Engineer: The target is an MbcA/ParS/Xre antitoxin family protein from Paenibacillus, or possibly one domain of it, and the binder is a 94-residue minibinder.

Target sequence: MSDIYDIYGEKYNKDSWQKFVDIHQELYDPIDPLLKTKMSQTTIPKDIQIVLLAKLGEYTFQWIERTIPALDHQTPLSYLQTEQGTNALRAAIMRMPN

Starting binder: MKMTEKEFIKAAIKNDIALNYGDDDSEPAFSFDDKKEAIKKAKKYGQYPEDKPIVLIIKKGDKYKYKLYDPDGNEYEFDTQEELYEFYEENYLQ

Predicted starting complex, target first:
Amino acid sequence: MSDIYDIYGEKYNKDSWQKFVDIHQELYDPIDPLLKTKMSQTTIPKDIQIVLLAKLGEYTFQWIERTIPALDHQTPLSYLQTEQGTNALRAAIMRMPN
Amino acid sequence: MKMTEKEFIKAAIKNDIALNYGDDDSEPAFSFDDKKEAIKKAKKYGQYPEDKPIVLIIKKGDKYKYKLYDPDGNEYEFDTQEELYEFYEENYLQ
């Protein structure tokens, strides 16, 4: 478990994350239903699906498999394998500039 | 005095600084096509305090691009990670 992974976990705040999801809802609602259907077929939690489609659109499906330096050179999918990692990923998504 | 990549990322997280390590210049999340729009989105959706810079480290093939947008919207480009870290450290970490 990396120091970066632990720091993201420390920054994660459930109430802050939910507010973040809520403000992205307006970008999510008009998204192409085909993308929403494709996303619903993944194991990604719904709250994360909303934010990722709002921020990245179709690129989400490439992004989740890429190694990301800000994730200590791990993939988003690897973070999603545990509840602790999923919360760390939520915190990391909040640092994305878009 | 010199920050490692991990130290820089940890500092950015602790200071609530926007950080995008993209793997490809074609990423839609934060592109170089319209920096004004990217900054506007970041401020509109509440993920970046107005007094903090936005840092972009974008992988393009085997190379990285290093950019910083200050709170006033000025863009700074750096050829190396070390130059970005030195600028960030001098101006935002004391």
């Amino acid at each position: 478990m990396s120091d970066i992974y632990d720091i993201y976990g420390e920054k994660y705040n459930k109430d802050s994350w939910q507010k973040f999801v809520d403000i992205h809802q307006e970008l999510y609602d008009p998204i192409d239903p085909l993308l929403k259907t494709k996303m619903s077929q993944t194991t990604i939690p719904k709250d994360i699906q909303i934010v990722l489609l709002a921020k990245l659109g179709e690129y989400t499906f490439q992004w989740i498999e890429r190694t990301i330096p800000a994730l200590d050179h791990q993939t988003p999918l690897s973070y999603l394998q545990t509840e602790q990692g999923t919360n760390a990923l939520r915190a990391a998504i909040m640092r994305m500039p878009n | 005095m010199k920050m490692t990549e991990k130290e820089f990322i940890k500092a950015a997280i602790k200071n609530d600084i926007a950080l995008n390590y993209g793997d490809d210049d074609s990423e839609p999340a934060f592109s170089f096509d319209d920096k004004k729009e990217a900054i506007k989105k970041a401020k509109k959706y509440g993920q970046y305090p107005e007094d903090k810079p936005i840092v972009l480290i974008i992988k393009k093939g085997d190379k990285y691009k290093y950019k910083l947008y200050d709170p006033d919207g000025n863009e700074y480009e750096f050829d190396t990670q070390e130059e970005l870290y030195e600028f960030y450290e001098e101006n935002y970490l004391q």

What is the site like?

Analyst: It combines helices and loops. The binder's first helix lies against target I4, I7 and Y8, its first strand pairs with the backbone of target R95, and several of its side chains gather around target P97. Binder loops also reach target R66, P69 and A70. Every structure and binding effect here is computed rather than measured.

Engineer: The starting binder is the current lead. In the first trial, is I13->L + I17->R + P28->I + F30->Y an upgrade or a downgrade for binding?

Analyst: A large predicted downgrade. Binder I13 rests on target I7 and Y8, and binder F30 on target P97, so either fit may suffer. The new arginine could also repel target R95. The variant has no reliable pose, which leaves these as guesses.

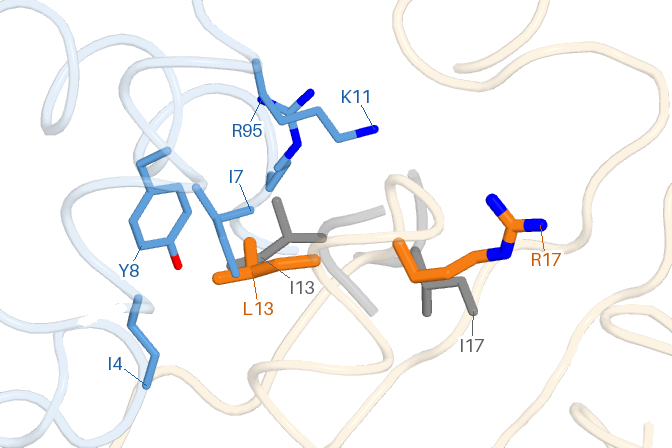
I13->L + I17->R near target I7, Y8 and R95, with old side chains gray, new ones orange and target residues blue. Here and below, any dashes link polar atoms that lie close in one sampled model; the text counts only contacts that most of the models share.

Engineer: Which direction does affinity move with E27->V + Q47->L?

Analyst: Downward, as modelled. Binder E27 has no steady partner, but Q47 lies against target F20 and hydrogen-bonds to the backbone of target N98. Leucine's side chain cannot make that bond, a plausible cost, though the variant's placement is uncertain.

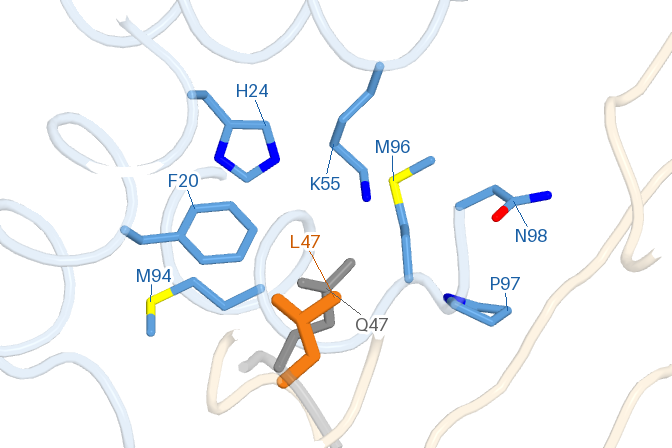
Q47->L with target F20, M96 and N98.

Engineer: Does Y21->L + Y48->E leave binding unchanged?

Analyst: No, predicted binding drops sharply. Binder Y21 covers target P69 and A70, while binder Y48 touches target R95 and P97 and hydrogen-bonds to the nearby backbone. Removing both rings may sacrifice too much packing, but no trustworthy pose emerges, and their effects can't be separated.

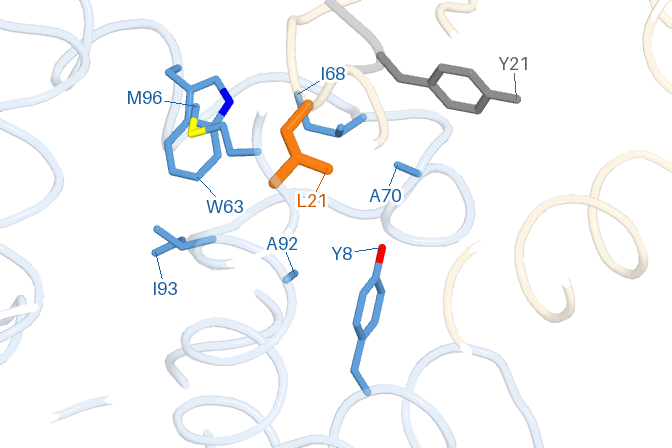
Y21->L with target W63, I68 and A70.

Engineer: Does E5->R + D24->I + Y45->W + Y48->T weaken or strengthen the association?

Analyst: It is predicted to weaken it greatly. Binder E5 hydrogen-bonds to target H73, and binder Y45 sits against target I23 and L27. Both change along with Y48, and with no dependable model of the complex, the cause stays open.

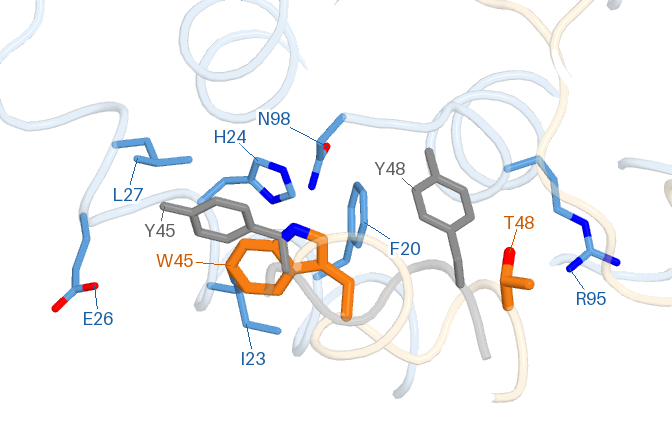
Y45->W + Y48->T with target I23, L27, R95 and N98.

Engineer: Is A18->Y alone an upgrade or a downgrade?

Analyst: A computed downgrade. Binder A18, in the first strand, touches target P97. The variant can't be placed confidently, but a rigid aromatic ring may be an awkward shape so close to the paired backbones.

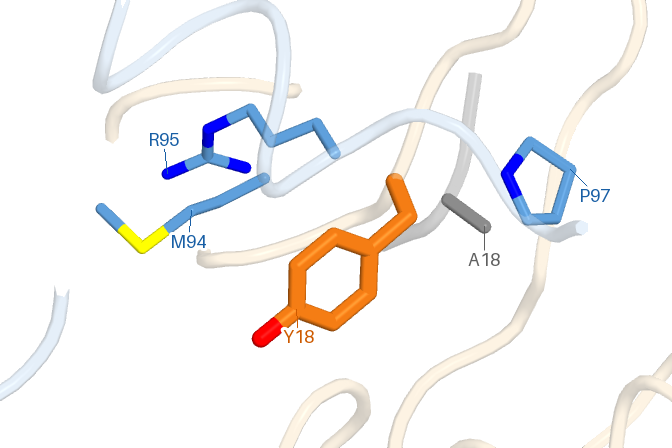
A18->Y with target M94, R95 and P97.

Engineer: Which way does affinity go with E5->F + I13->M + L19->Y + Y45->F?

Analyst: Steeply downward in the prediction. Phenylalanine cannot keep binder E5's hydrogen bond to target H73, and a ring at binder 19 might disturb its backbone pairing with target R95. No clear pose shows which substitution matters.

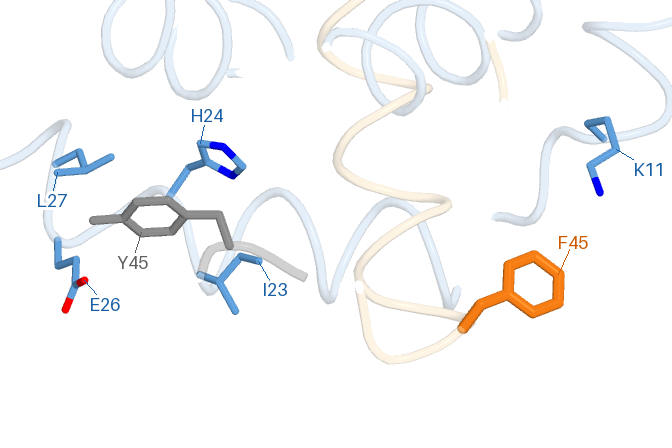
Y45->F overlaid on the earlier pose, near target I23, H24 and L27.

Engineer: Does binding stay the same with I13->V + D16->A + L19->V + G46->Y?

Analyst: No, it is expected to fall a long way. Binder D16 forms salt bridges with target K11 and R95, which alanine cannot do, and valine at binder 13 has less reach toward target I7 and Y8. Either could contribute, but the new arrangement is unresolved.

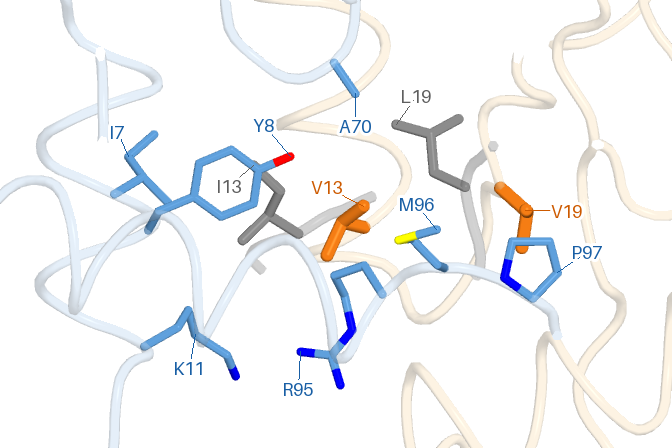
I13->V + L19->V overlaid on the earlier pose, near target I7, Y8 and R95.

Engineer: Does A29->G + P53->L loosen or tighten the association?

Analyst: It loosens it greatly, by the computation. Binder A29 touches target N98, while binder P53 has no regular contact. Gaining glycine and losing proline may make their loops floppier, though there is no firm pose to confirm it.

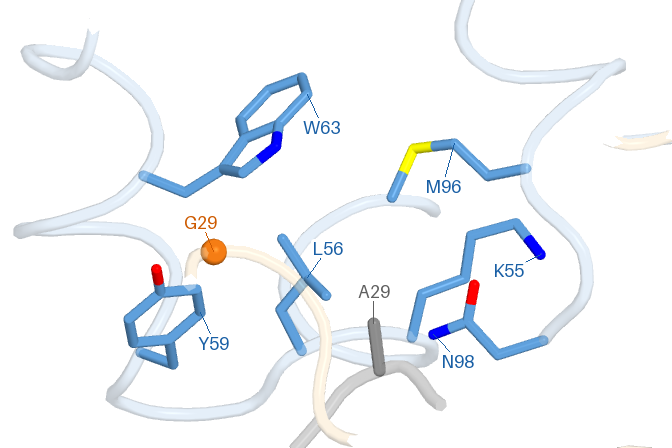
A29->G overlaid on the earlier pose, near target Y59, M96 and N98.

Engineer: Is D16->N + A18->Y + F30->Y + Q47->R a step up or down?

Analyst: A big predicted step down. Binder 16 loses the charge that pairs with target K11 and R95, and A18->Y is already unfavorable alone. Without a credible pose, the other substitutions can't be judged.

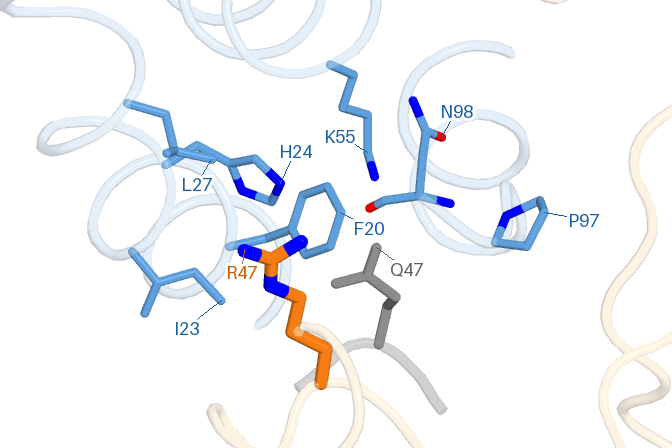
Q47->R overlaid on the earlier pose, near target F20, H24 and N98.

Engineer: Where does affinity move with D16->T + Y45->Q?

Analyst: Far downward, as modelled. Threonine cannot form binder D16's salt bridges, and glutamine offers target I23 and L27 less nonpolar surface than tyrosine. Both are possible causes, since the variant's contacts are uncertain.

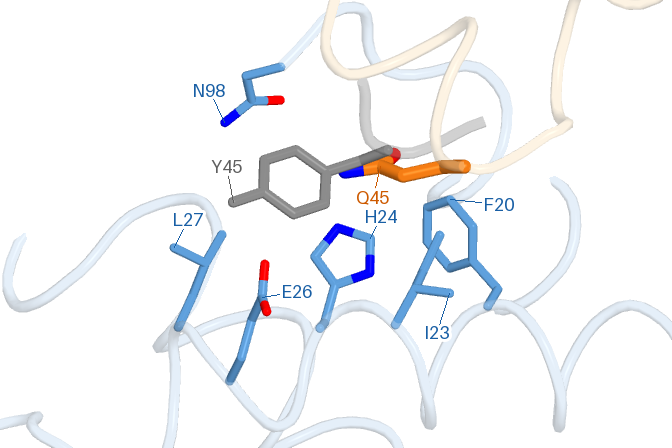
Y45->Q overlaid on the earlier pose, near target F20, I23 and L27.

Engineer: Does Y45->N + K52->W leave binding unchanged?

Analyst: No, computed binding goes down. Binder K52 has no steady target contact, so suspicion falls on the short, polar asparagine replacing a ring against target I23 and L27. The pose is too uncertain to settle that.

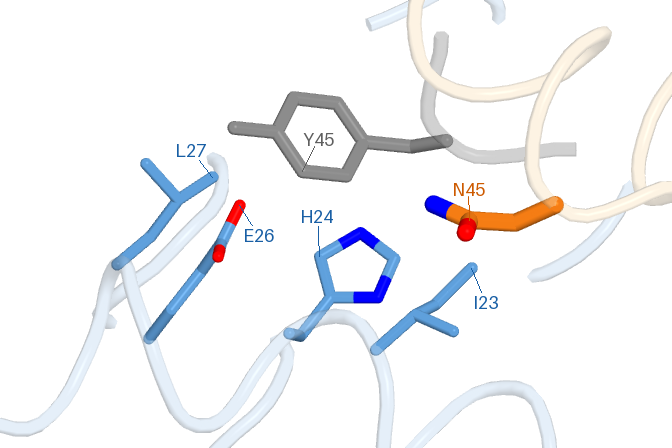
Y45->N overlaid on the earlier pose, near target I23, H24 and L27.

Engineer: Does D16->W by itself weaken or strengthen the association?

Analyst: It weakens it severely in the prediction, with no convincing pose. A bulky neutral ring replaces the carboxylate between target K11 and R95, so lost charge pairing, crowding or both may be responsible. No substitution so far is kept.

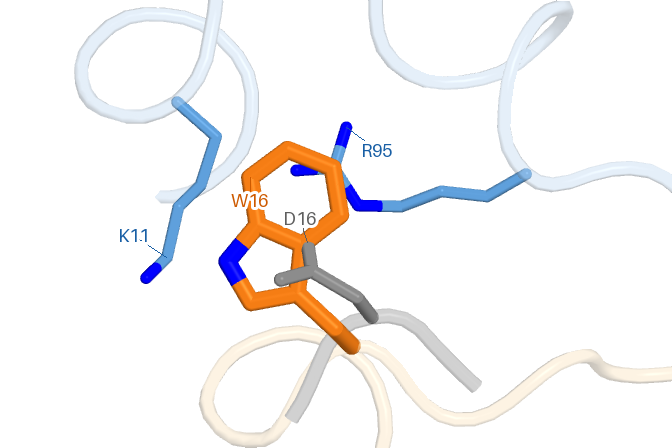
D16->W with target K11 and R95.

Engineer: Is A18->L + K35->Y + Y48->I + L56->S an upgrade or a downgrade?

Analyst: A predicted upgrade, and it becomes the current lead. Binder L18 reaches target R95 as well as P97. Binder I48 gives up the tyrosine's hydrogen bonds and only grazes target R95, binder S56 leaves target P97, and binder 35 still has no steady partner.

Nearby, binder D16 trades its salt bridge with target R95 for a backbone hydrogen bond. Binder F30 gains target L56 and M96, while binder Y45 loses target L27. Leucine at 18 may fill space that tyrosine fits poorly, but no single substitution can take the credit.

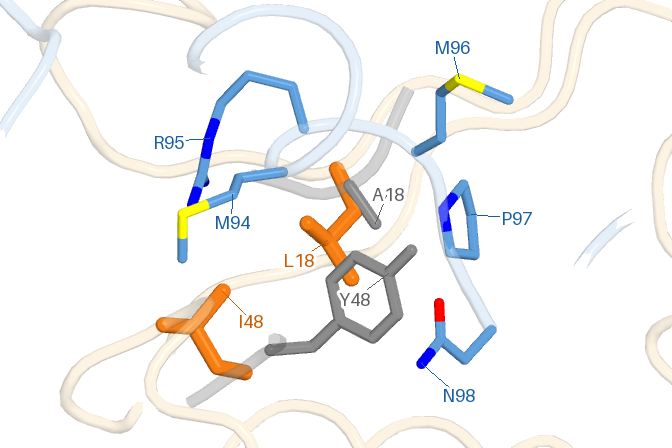
Y48->I + A18->L with target R95, P97 and N98.

Engineer: On that background, which direction does affinity move with I17->W?

Analyst: Upward, as computed, so it joins the current lead. Binder I17 only brushes target R95, whereas W17 makes a backbone hydrogen bond to it. Binder Y21 gains packing against target A70, and binder K41 and Q47 gain contacts with target N98. Since the bond at 17 uses the backbone, tryptophan may help indirectly by settling the loop.

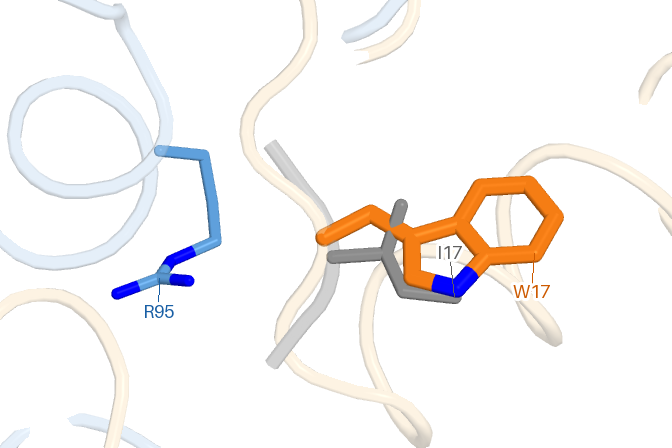
I17->W beside target R95.

Engineer: Does K14->Q + K44->E leave binding where it is?

Analyst: No, predicted binding goes up, and both are carried forward. Binder K14 lies on target I7, while Q14 just skims target I7 and K11. Binder 44 hardly meets target I23 either way. Binder D23 gains packing against target R66, but binder D25 loses its backbone bond there, and binder F30 loses target N98. These contacts don't clearly explain the gain, though less positive charge near target K11 might help.

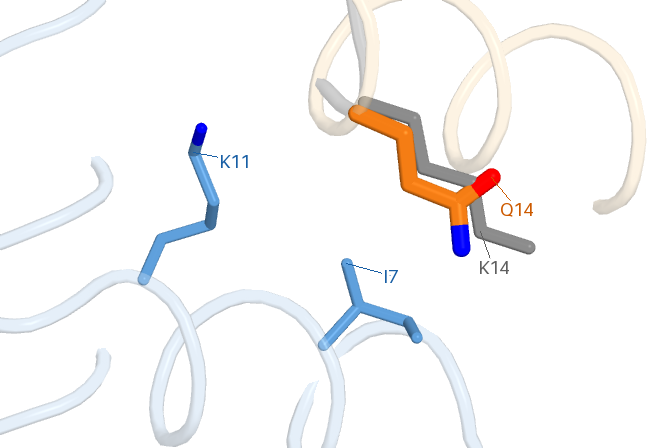
K14->Q with target I7 and K11.

Engineer: Does K36->I + I57->V weaken or strengthen the association?

Analyst: It weakens it greatly in the model. Binder 36 has no steady contact before or after, but binder I57 rests on target P69, and V57 does not. Binder D16 and W17 lose their backbone bonds to target R95, with D16 reverting to the salt bridge, and binder D23 loses its packing against target R66. The current lead stands.

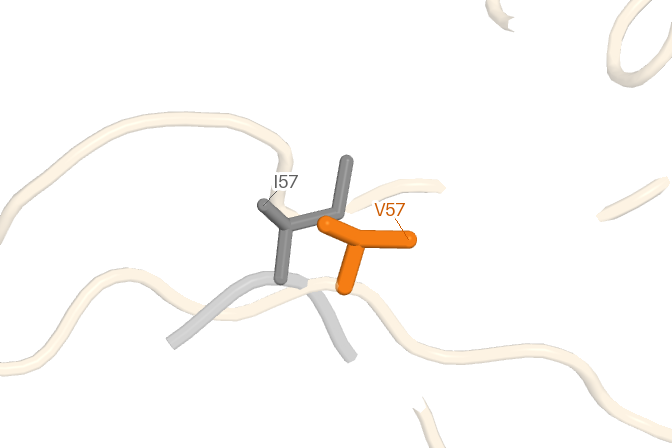
I57->V with the old binder overlaid on the new pose, and no target residue near enough to draw.

Engineer: Is I57->V on its own an upgrade or a downgrade?

Analyst: A large predicted downgrade, so the loss doesn't require K36->I. Contact with target P69 disappears, the pose shifts, and the same changes recur at target R95 and R66. Valine is only one carbon smaller, which suggests that isoleucine's extra reach braces the wider interface.

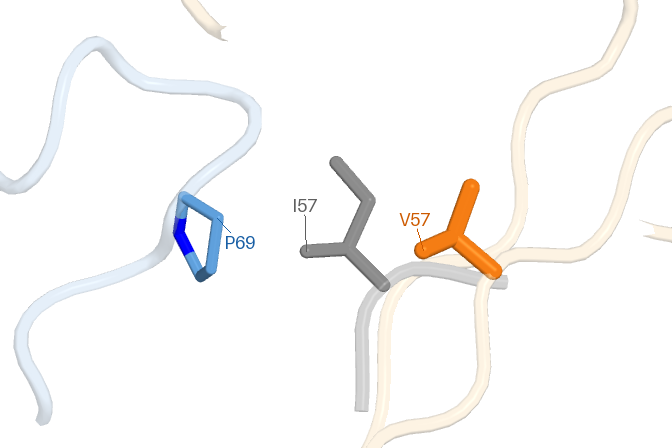
I57->V beside target P69.

Engineer: Which way does affinity move with D16->Q + G22->E?

Analyst: Sharply downward, by prediction. Glutamine cannot keep binder D16's salt bridge with target K11. Binder G22 has no steady contact, but may allow a turn that glutamate resists. No reliable pose distinguishes those explanations.

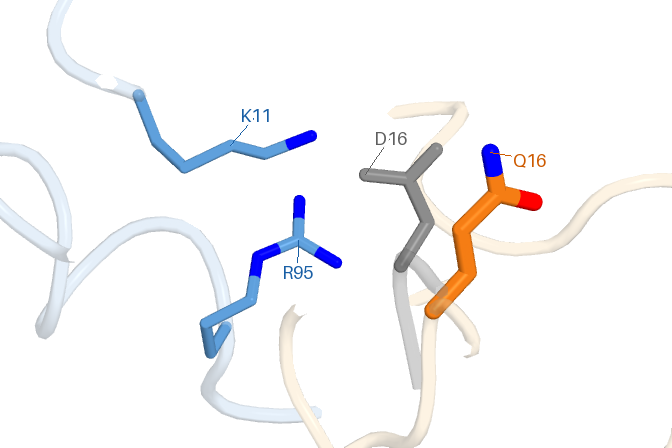
D16->Q overlaid on the earlier pose, near target K11 and R95.

Engineer: Which design comes out best overall?

Analyst: The one carrying K14->Q + I17->W + A18->L + K35->Y + K44->E + Y48->I + L56->S. It is predicted to bind far better than the starting binder, and its interface is modelled with confidence.

Final sequence: MKMTEKEFIKAAIQNDWLLNYGDDDSEPAFSFDDYKEAIKKAKEYGQIPEDKPIVSIIKKGDKYKYKLYDPDGNEYEFDTQEELYEFYEENYLQ

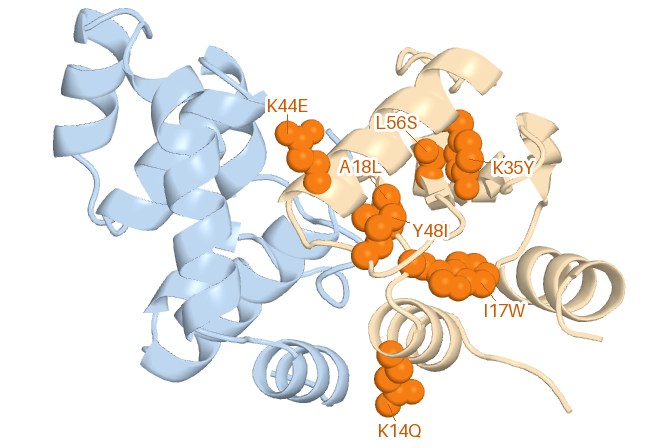
The whole final complex, with the target pale blue, the binder pale orange and side chains that differ from the start as orange spheres.

Engineer: So what does this target want from a binder?

Analyst: The predictions favor backbone hydrogen bonds from binder 16, 17 and 19 to target R95, with tryptophan preferred over isoleucine at 17. Binder L18, N20, F30 and I54 supply mostly nonpolar packing around target P97. Binder I57 and Y64 meet target P69, and the ring of binder Y21 covers target W63, I68 and A70.

They also favor aliphatic side chains at binder 9 and 13 against the target's I4, I7 and Y8 patch. Complementary charges surround that packing: binder K6, K10, D16 and D23 pair with target D72, D3, K11 and R66, respectively. Near target F20, the best design keeps an aromatic at binder 45 and a hydrogen-bonding glutamine at 47, while the tyrosine at 48 is replaceable in at least one combination.

The clearest things to avoid, each unfavorable alone in the predictions, are valine at binder 57, tyrosine at 18 and tryptophan at 16. Every variant replacing binder D16 is expected to bind far worse, although most carry other substitutions too, so the predictions favor keeping that short, acidic side chain beside target K11.